# Shaping a minibinder for a Streptomyces protein

A tryptophan in a surface loop offers its broad ring to two helices of a small designed protein. It belongs to our target, a peptidoglycan binding-like domain-containing protein from an unclassified Streptomyces.

The target sequence, possibly a single domain, is: MTLSYGDEGPEVEDLQWRLRAAWVYFGPVDGRYGNKVREAVREFQRWRSIQGDPLGVYGPSTRAALEGEQSGN

The starting minibinder, 86 residues long, is: SKSRAEKIELFKRLAKYYAEFLKEERRKASGGGGEPDPEADAIIDSAVDTATNAVVNFIKNAPDDAETHDVLKDVFKANVEAALAQ

A model of the two together, with the target as the first chain:
């Protein structure tokens, strides 16, 4: 599902781990989609030229790219 | 598209967060006490600064559009490891 600023839960925690593995996020892994997570998603989208999701929003296009880089982990 | 200056600024910001991440990981690994160690922190800061300068020089000398996040990450990490190995 799409995740964005203000979301919380285990899906956000999983996102935080994946963003750290992608080397765009070094903040806490606390399951909270705050400003640092939004910034990290934005930077991933820019570095990977993701189109189809709003900047800073973890939508289907961004999820597919990030999970595709880290298959199985 | 992202200019060389923007890439440098972004990478310096990430490097600062990475230095703090390394300091936290060292504190966790040292038996869970969590006490700051200014000498160890300074070594990490110095290694990260050295690696950041290497990445900045790499960005300045690379062809336009040749720099990817993965390449810059690899250059940075190799230089951090080299600096810490001294």
């Amino acid at each position: 599902m799409t995740l964005s600023y203000g979301d919380e839960g285990p899906e956000v925690e999983d996102l935080q781990w994946r963003l750290r593995a992608a080397w765009v996020y070094f903040g806490p892994v606390d399951g909270r989609y705050g400003n640092k997570v939004r910034e990290a998603v934005r930077e991933f989208q820019r570095w990977r030229s993701i189109q189809g999701d709003p900047l800073g929003v973890y939508g289907p296009s961004t999820r597919a790219a990030l999970e595709g880089e880290q298959s199985g982990n | 598209s992202k200019s060389r200056a923007e890439k440098i600024e972004l990478f310096k910001r990430l490097a600062k967060y990475y230095a703090e991440f390394l300091k936290e990981e060292r504190r966790k690994a040292s038996g869970g006490g969590g006490e700051p160690d200014p000498e160890a922190d300074a070594i990490i800061d110095s290694a990260v600064d050295t690696a950041t300068n290497a990445v900045v020089n790499f960005i300045k000398n690379a062809p336009d559009d040749a720099e990817t996040h993965d390449v810059l990450k690899d250059v940075f990490k190799a230089n951090v490891e080299a600096a810490l190995a001294q």

That tryptophan is target W23, which shares a loop with V24 and F26. Target helices supply a second tryptophan, W47, and the charged R20, E39, E43, R46 and R48. The binder meets this surface with helices 1 and 3.

Each design is made from the current lead, the best variant so far, and compared with it. All structures and outcomes here are model predictions, untested by experiment.

## 1. Y17S

Y17, on binder helix 1, only grazes target F26 and E39. With a small serine in its place, the design is predicted to bind much better and becomes the current lead.

S17 still brushes target F26, and binder F11 now reaches target W47. The bulky tyrosine may have contributed little while keeping the helix from settling against the target.

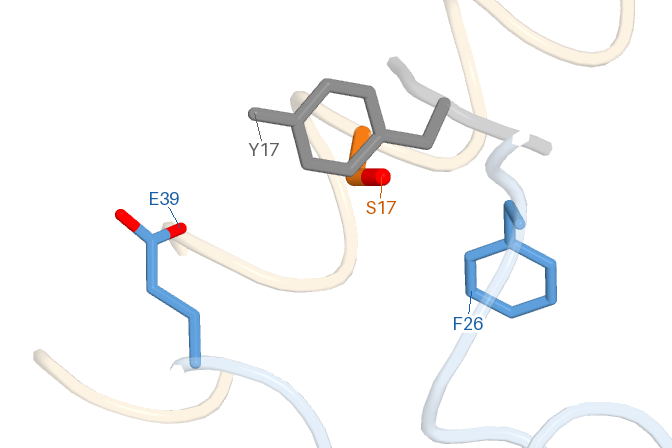
Y17S near target F26 and E39, with the old side chain gray, the new one orange and target residues blue. Here and below, any dashes link polar atoms that lie close in one sampled model; only those that persist from model to model count as bonds in the text.

## 2. E67L

Leucine replaces E67, a binder loop residue in glancing contact with target W47. The mutation is predicted to be harmless but brings no gain, and is not kept.

L67 makes equally faint contact. Added hydrophobicity probably does little so far from the target surface.

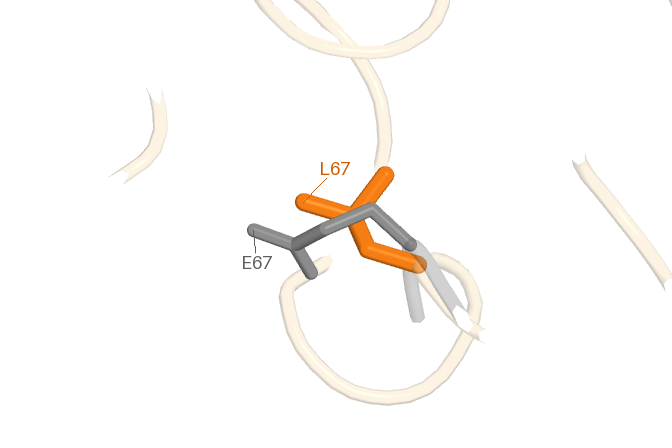
E67L, with no target residue close enough to be drawn.

## 3. H69I

H69, on binder helix 3, rests against target W23 and W47 and hydrogen-bonds to target R48 and the W23 backbone. Changing it to isoleucine gives a far poorer predicted binder, so histidine stays.

The binder can no longer be placed reliably on the target. Isoleucine has neither a flat ring nor polar side-chain atoms, and this spot may need both.

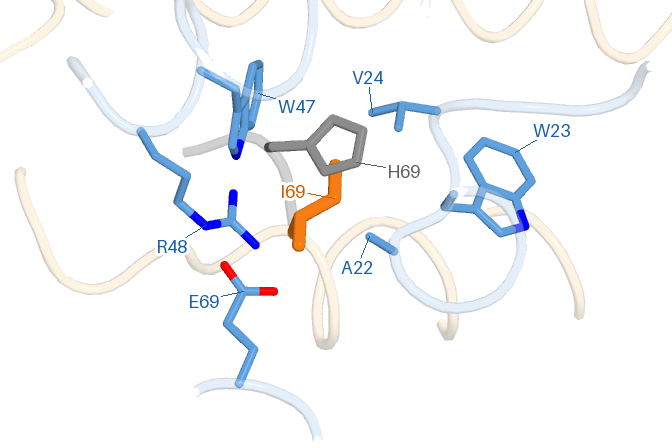
H69I amid target A22, W23, V24, W47, R48 and E69.

## 4. F21L

F21 of binder helix 1, which lies against target F26, becomes leucine. This design is predicted to bind worse and is set aside.

L21 touches target F26 and R20, but binder L10 and F11 lose target W47. Binder L10 also leaves target R46, whose positive charge now lies near binder K2. Giving up the ring-to-ring contact may shift the whole helix.

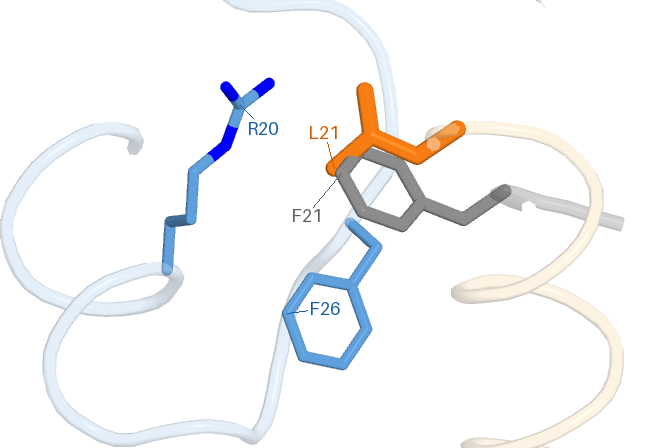
F21L beside target R20 and F26.

## 5. K7R

On binder helix 1, K7 leans on target W47, and here it becomes arginine, which has the same charge. The swap is predicted to be very harmful and is dropped.

R7 finds no lasting target contact. Binder L10 loses target R46 and W47, and binder F11 loses target W23, while binder L14 and F21 pick up target F26 and R20, respectively. Arginine's broader tip may not fit where lysine does, displacing this end of the helix.

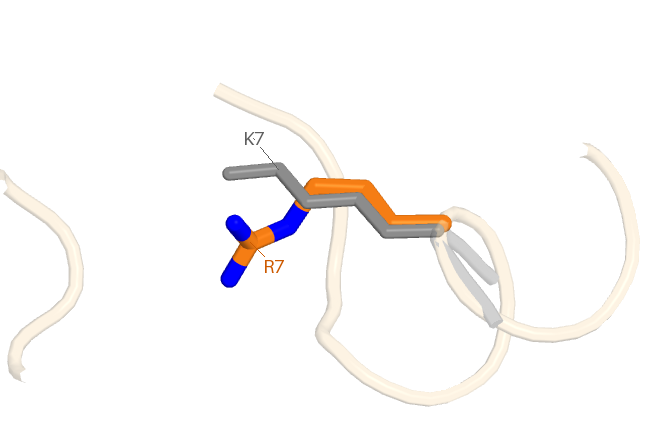
K7R with the old binder laid onto the new pose and no target residue near enough to be drawn.

## 6. K2L

K2, in the binder's opening loop, hydrogen-bonds to the backbone of target R46. A leucine here is predicted to be helpful, and K2L joins Y17S in the current lead.

L2 nestles against target R46 and W47. Covering the tryptophan and the arginine's hydrocarbon stem is plausibly worth more than a hydrogen bond for which water competes.

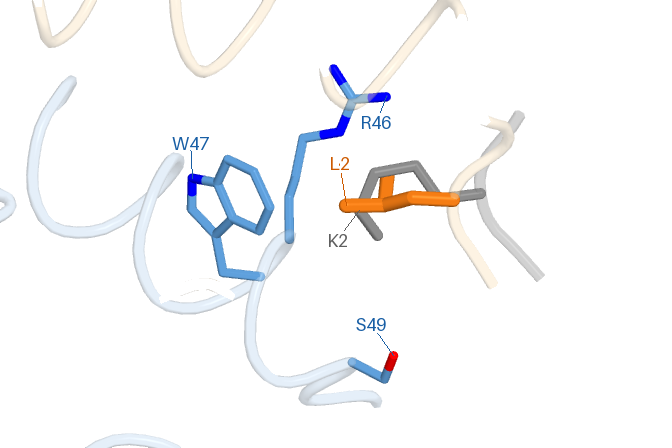
K2L with target R46, W47 and S49.

## 7. L14A

L14 reaches from binder helix 1 to target W23, V24 and E43. Trimmed to alanine, it yields a poorer predicted binder, and the current lead stands.

A14 retains only target W23. Binder H69 trades its bond to the target W23 backbone for one to target R48, and binder F11 and K77 each lose a tryptophan contact. Alanine probably leaves unfilled a space that leucine fits.

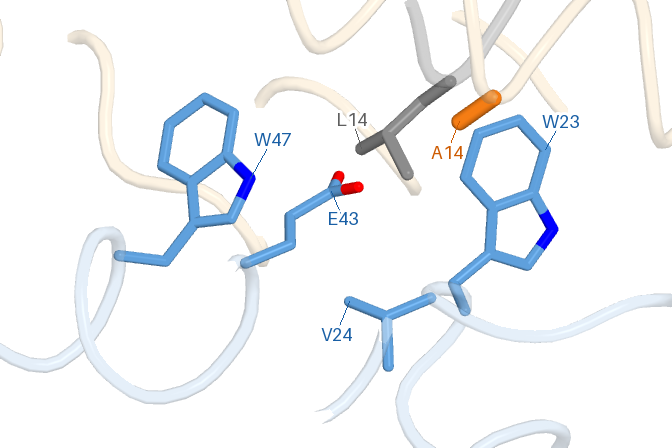
L14A among target W23, V24, E43 and W47.

## 8. L14Y

The same binder leucine, touching target W23, V24 and E43, now becomes tyrosine. The design is predicted to bind much worse, so L14 remains.

Y14 keeps target V24 and E43 but misses W23. Binder L10 also loses target R46, and binder F11 loses target W47. Taken with alanine, this suggests a space of definite size and shape, which a long, rigid ring fits badly.

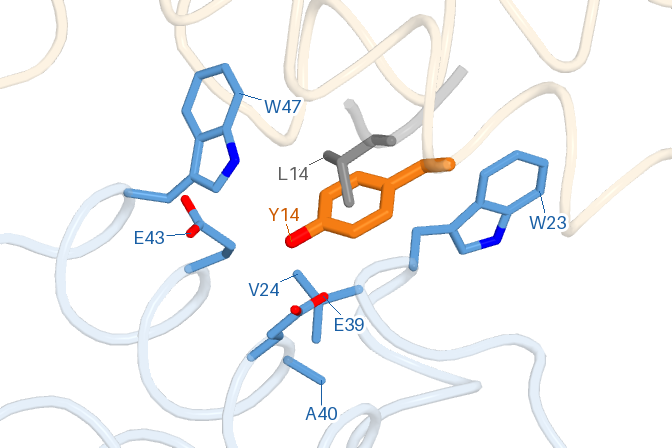
L14Y with target W23, V24, E39, A40, E43 and W47.

## 9. H69D

In the current lead, binder H69 touches both target tryptophans and hydrogen-bonds to the target W23 backbone. Substituting aspartate is predicted to be very harmful, and the mutation is discarded.

As with isoleucine, no dependable bound arrangement emerges. A negative charge might seem suited to nearby target R48, but aspartate cannot supply a ring or normally donate a side-chain hydrogen bond. Histidine's combination of properties appears to matter.

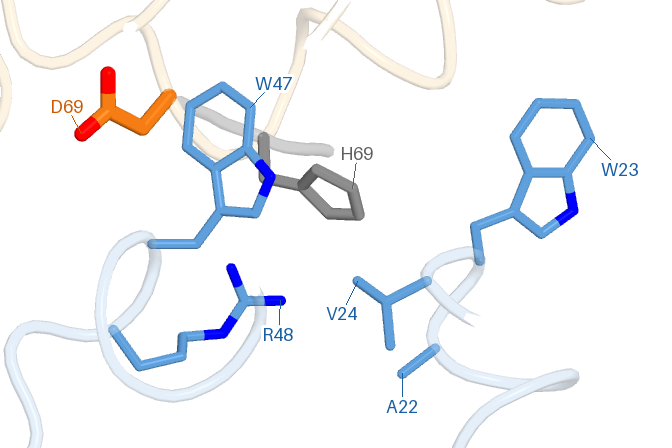
H69D amid target A22, W23, V24, W47 and R48.

## 10. F76H

F76, on binder helix 3, presses against target W23 and is exchanged for histidine. The result is a poorer predicted binder and is not carried forward.

H76 still meets target W23, but binder K77 no longer does, and binder L10 and F11 come away from target W47. A smaller, more polar ring probably makes a less effective cover for the tryptophan.

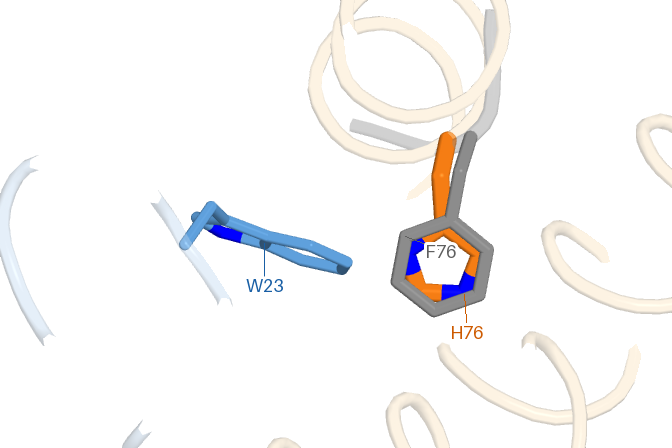
F76H next to target W23.

## 11. R13M

R13 of binder helix 1 forms a salt bridge with target E43. With uncharged methionine instead, the design is predicted to bind about equally well, and the current lead keeps arginine.

M13 only skims target E43. The bridge seems to add little, as often happens when water can solvate both charges well.

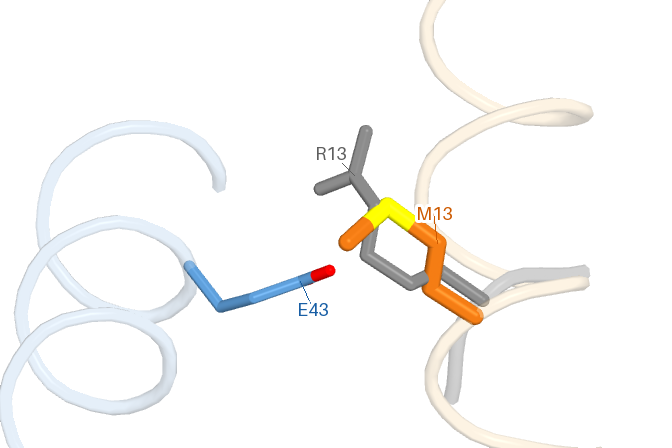
R13M near target E43.

## 12. K7L

Leucine takes the place of binder K7, which lies along target W47. This design is predicted to bind far worse, so lysine is retained.

L7 still contacts target W47, yet binder L10 loses target R46, binder L14 loses target E43, and binder H69 loses its backbone hydrogen bond. Since arginine also fares badly, lysine's slender shape and small charged tip may both count, though the local contacts do not explain so large an effect.

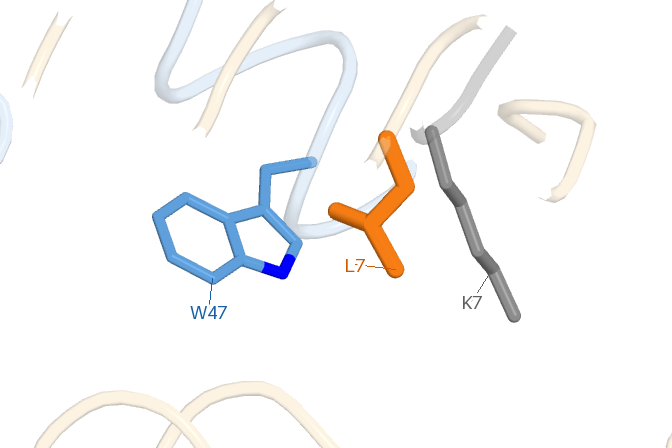
K7L beside target W47.

## 13. K77L

K77, on binder helix 3, sits against target W23. Its mutation to leucine is predicted to be helpful, and the current lead now carries K2L/Y17S/K77L.

L77 touches the same tryptophan, so no new partner accounts for the gain. A nonpolar side chain may simply suit this part of the ring better than a flexible, charged one.

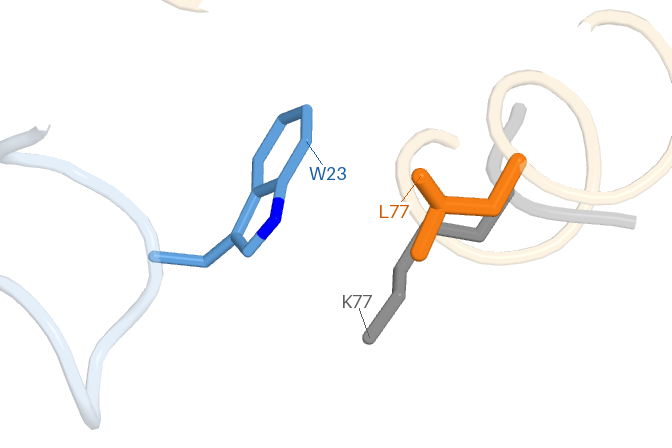
K77L alongside target W23.

## 14. E6K

E6, on binder helix 1, makes a salt bridge to target R46, and lysine reverses its charge. Predicted binding is essentially unchanged, and E6 stays.

K6 now puts a positive charge near target R46 with no evident penalty. Both side chains are flexible, and water may screen their repulsion.

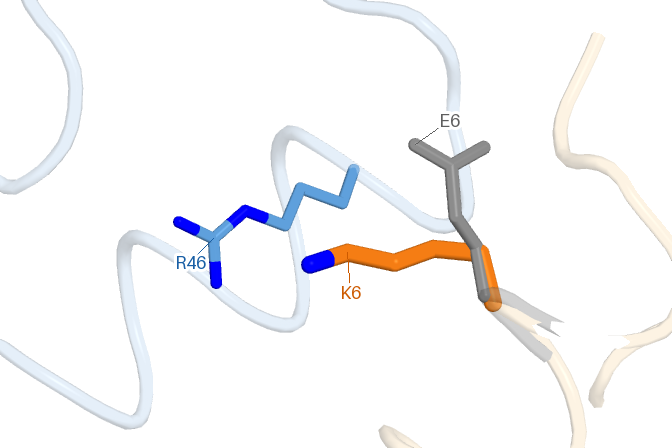
E6K near target R46.

## 15. L10I

L10 of binder helix 1 is tucked against target E43, R46 and W47. Its isomer isoleucine makes a much poorer predicted binder and is not adopted.

I10 holds target E43 and W47 but loses R46. Binder F11 parts from target W47, and binder L14 from target W23 and E43, while binder S17 and F21 gain contacts farther along. Branching next to the backbone may tilt the helix, even at unchanged side-chain volume.

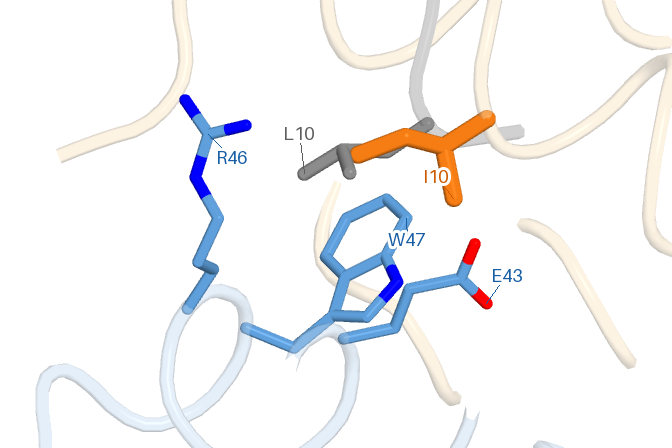
L10I with target E43, R46 and W47.

## 16. L10F

Phenylalanine now replaces binder L10 against target E43, R46 and W47. The design is predicted to bind worse, leaving the current lead as it is.

F10 keeps target E43 and W47 and exchanges R46 for V24, while binder L14 moves from target E43 to F26. The larger ring seems to fit only by rearranging its neighbours. Neither substitute preserves leucine's contact with target R46.

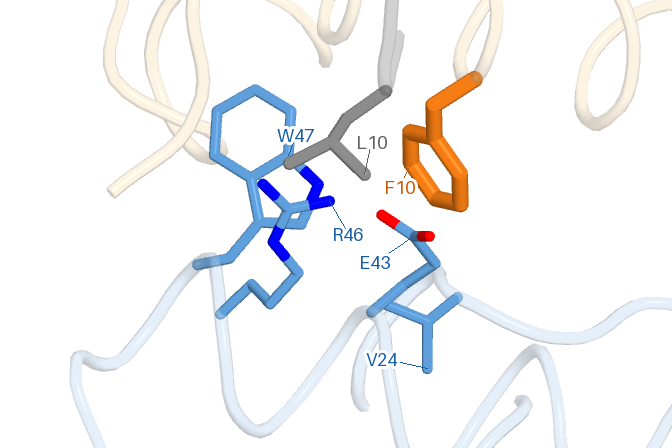
L10F among target V24, E43, R46 and W47.

## 17. F21Y

Binder F21, resting on target F26, gains a hydroxyl to become tyrosine. The mutation is predicted to be harmless, without benefit, so F21 is kept.

Y21 meets target F26 as before. Set beside the leucine result, this suggests that the aromatic ring is the useful feature.

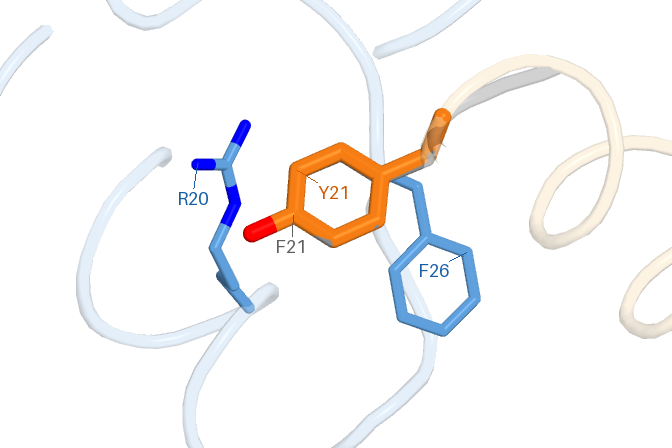
F21Y beside target R20 and F26.

## What this target asks of a binder

The best variant is design 13, K2L/Y17S/K77L, which has a confidently modelled interface and is predicted to bind much better than the start.

Its sequence is: SLSRAEKIELFKRLAKSYAEFLKEERRKASGGGGEPDPEADAIIDSAVDTATNAVVNFIKNAPDDAETHDVLKDVFLANVEAALAQ

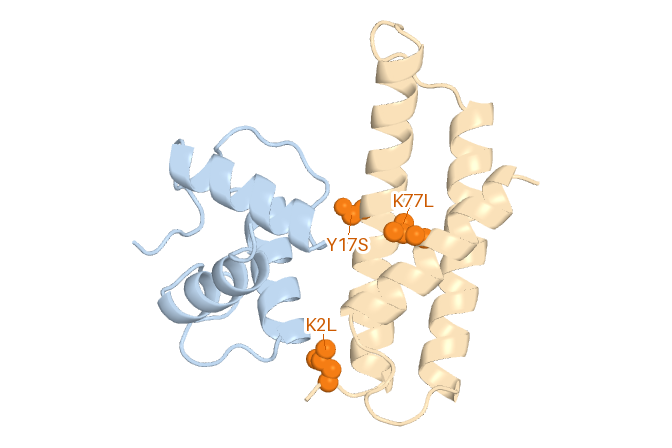
The whole final complex, with the target pale blue, the binder pale orange and side chains that differ from the start as orange spheres.

The predictions favor close, largely nonpolar packing around target W23 and W47. Binder Y18, K73, F76 and L77 surround the first, binder L2, K7, L10 and L72 meet the second, and binder F11 and H69 span both. Of these, F11, Y18, L72 and K73 are never varied, so their preferences remain open.

On the binder, the favored choices are a hydrogen-bonding histidine at 69, lysine at 7, leucine at 2, 10, 14 and 77, phenylalanine at 76, an aromatic ring at 21, and serine over tyrosine at 17. The salt bridges from positions 6 and 13 each appear dispensable. The predictions argue against replacing H69, resizing or reshaping L10 and L14, and treating every lysine beside a tryptophan alike: leucine is predicted to help at binder position 77 but to do great harm at 7.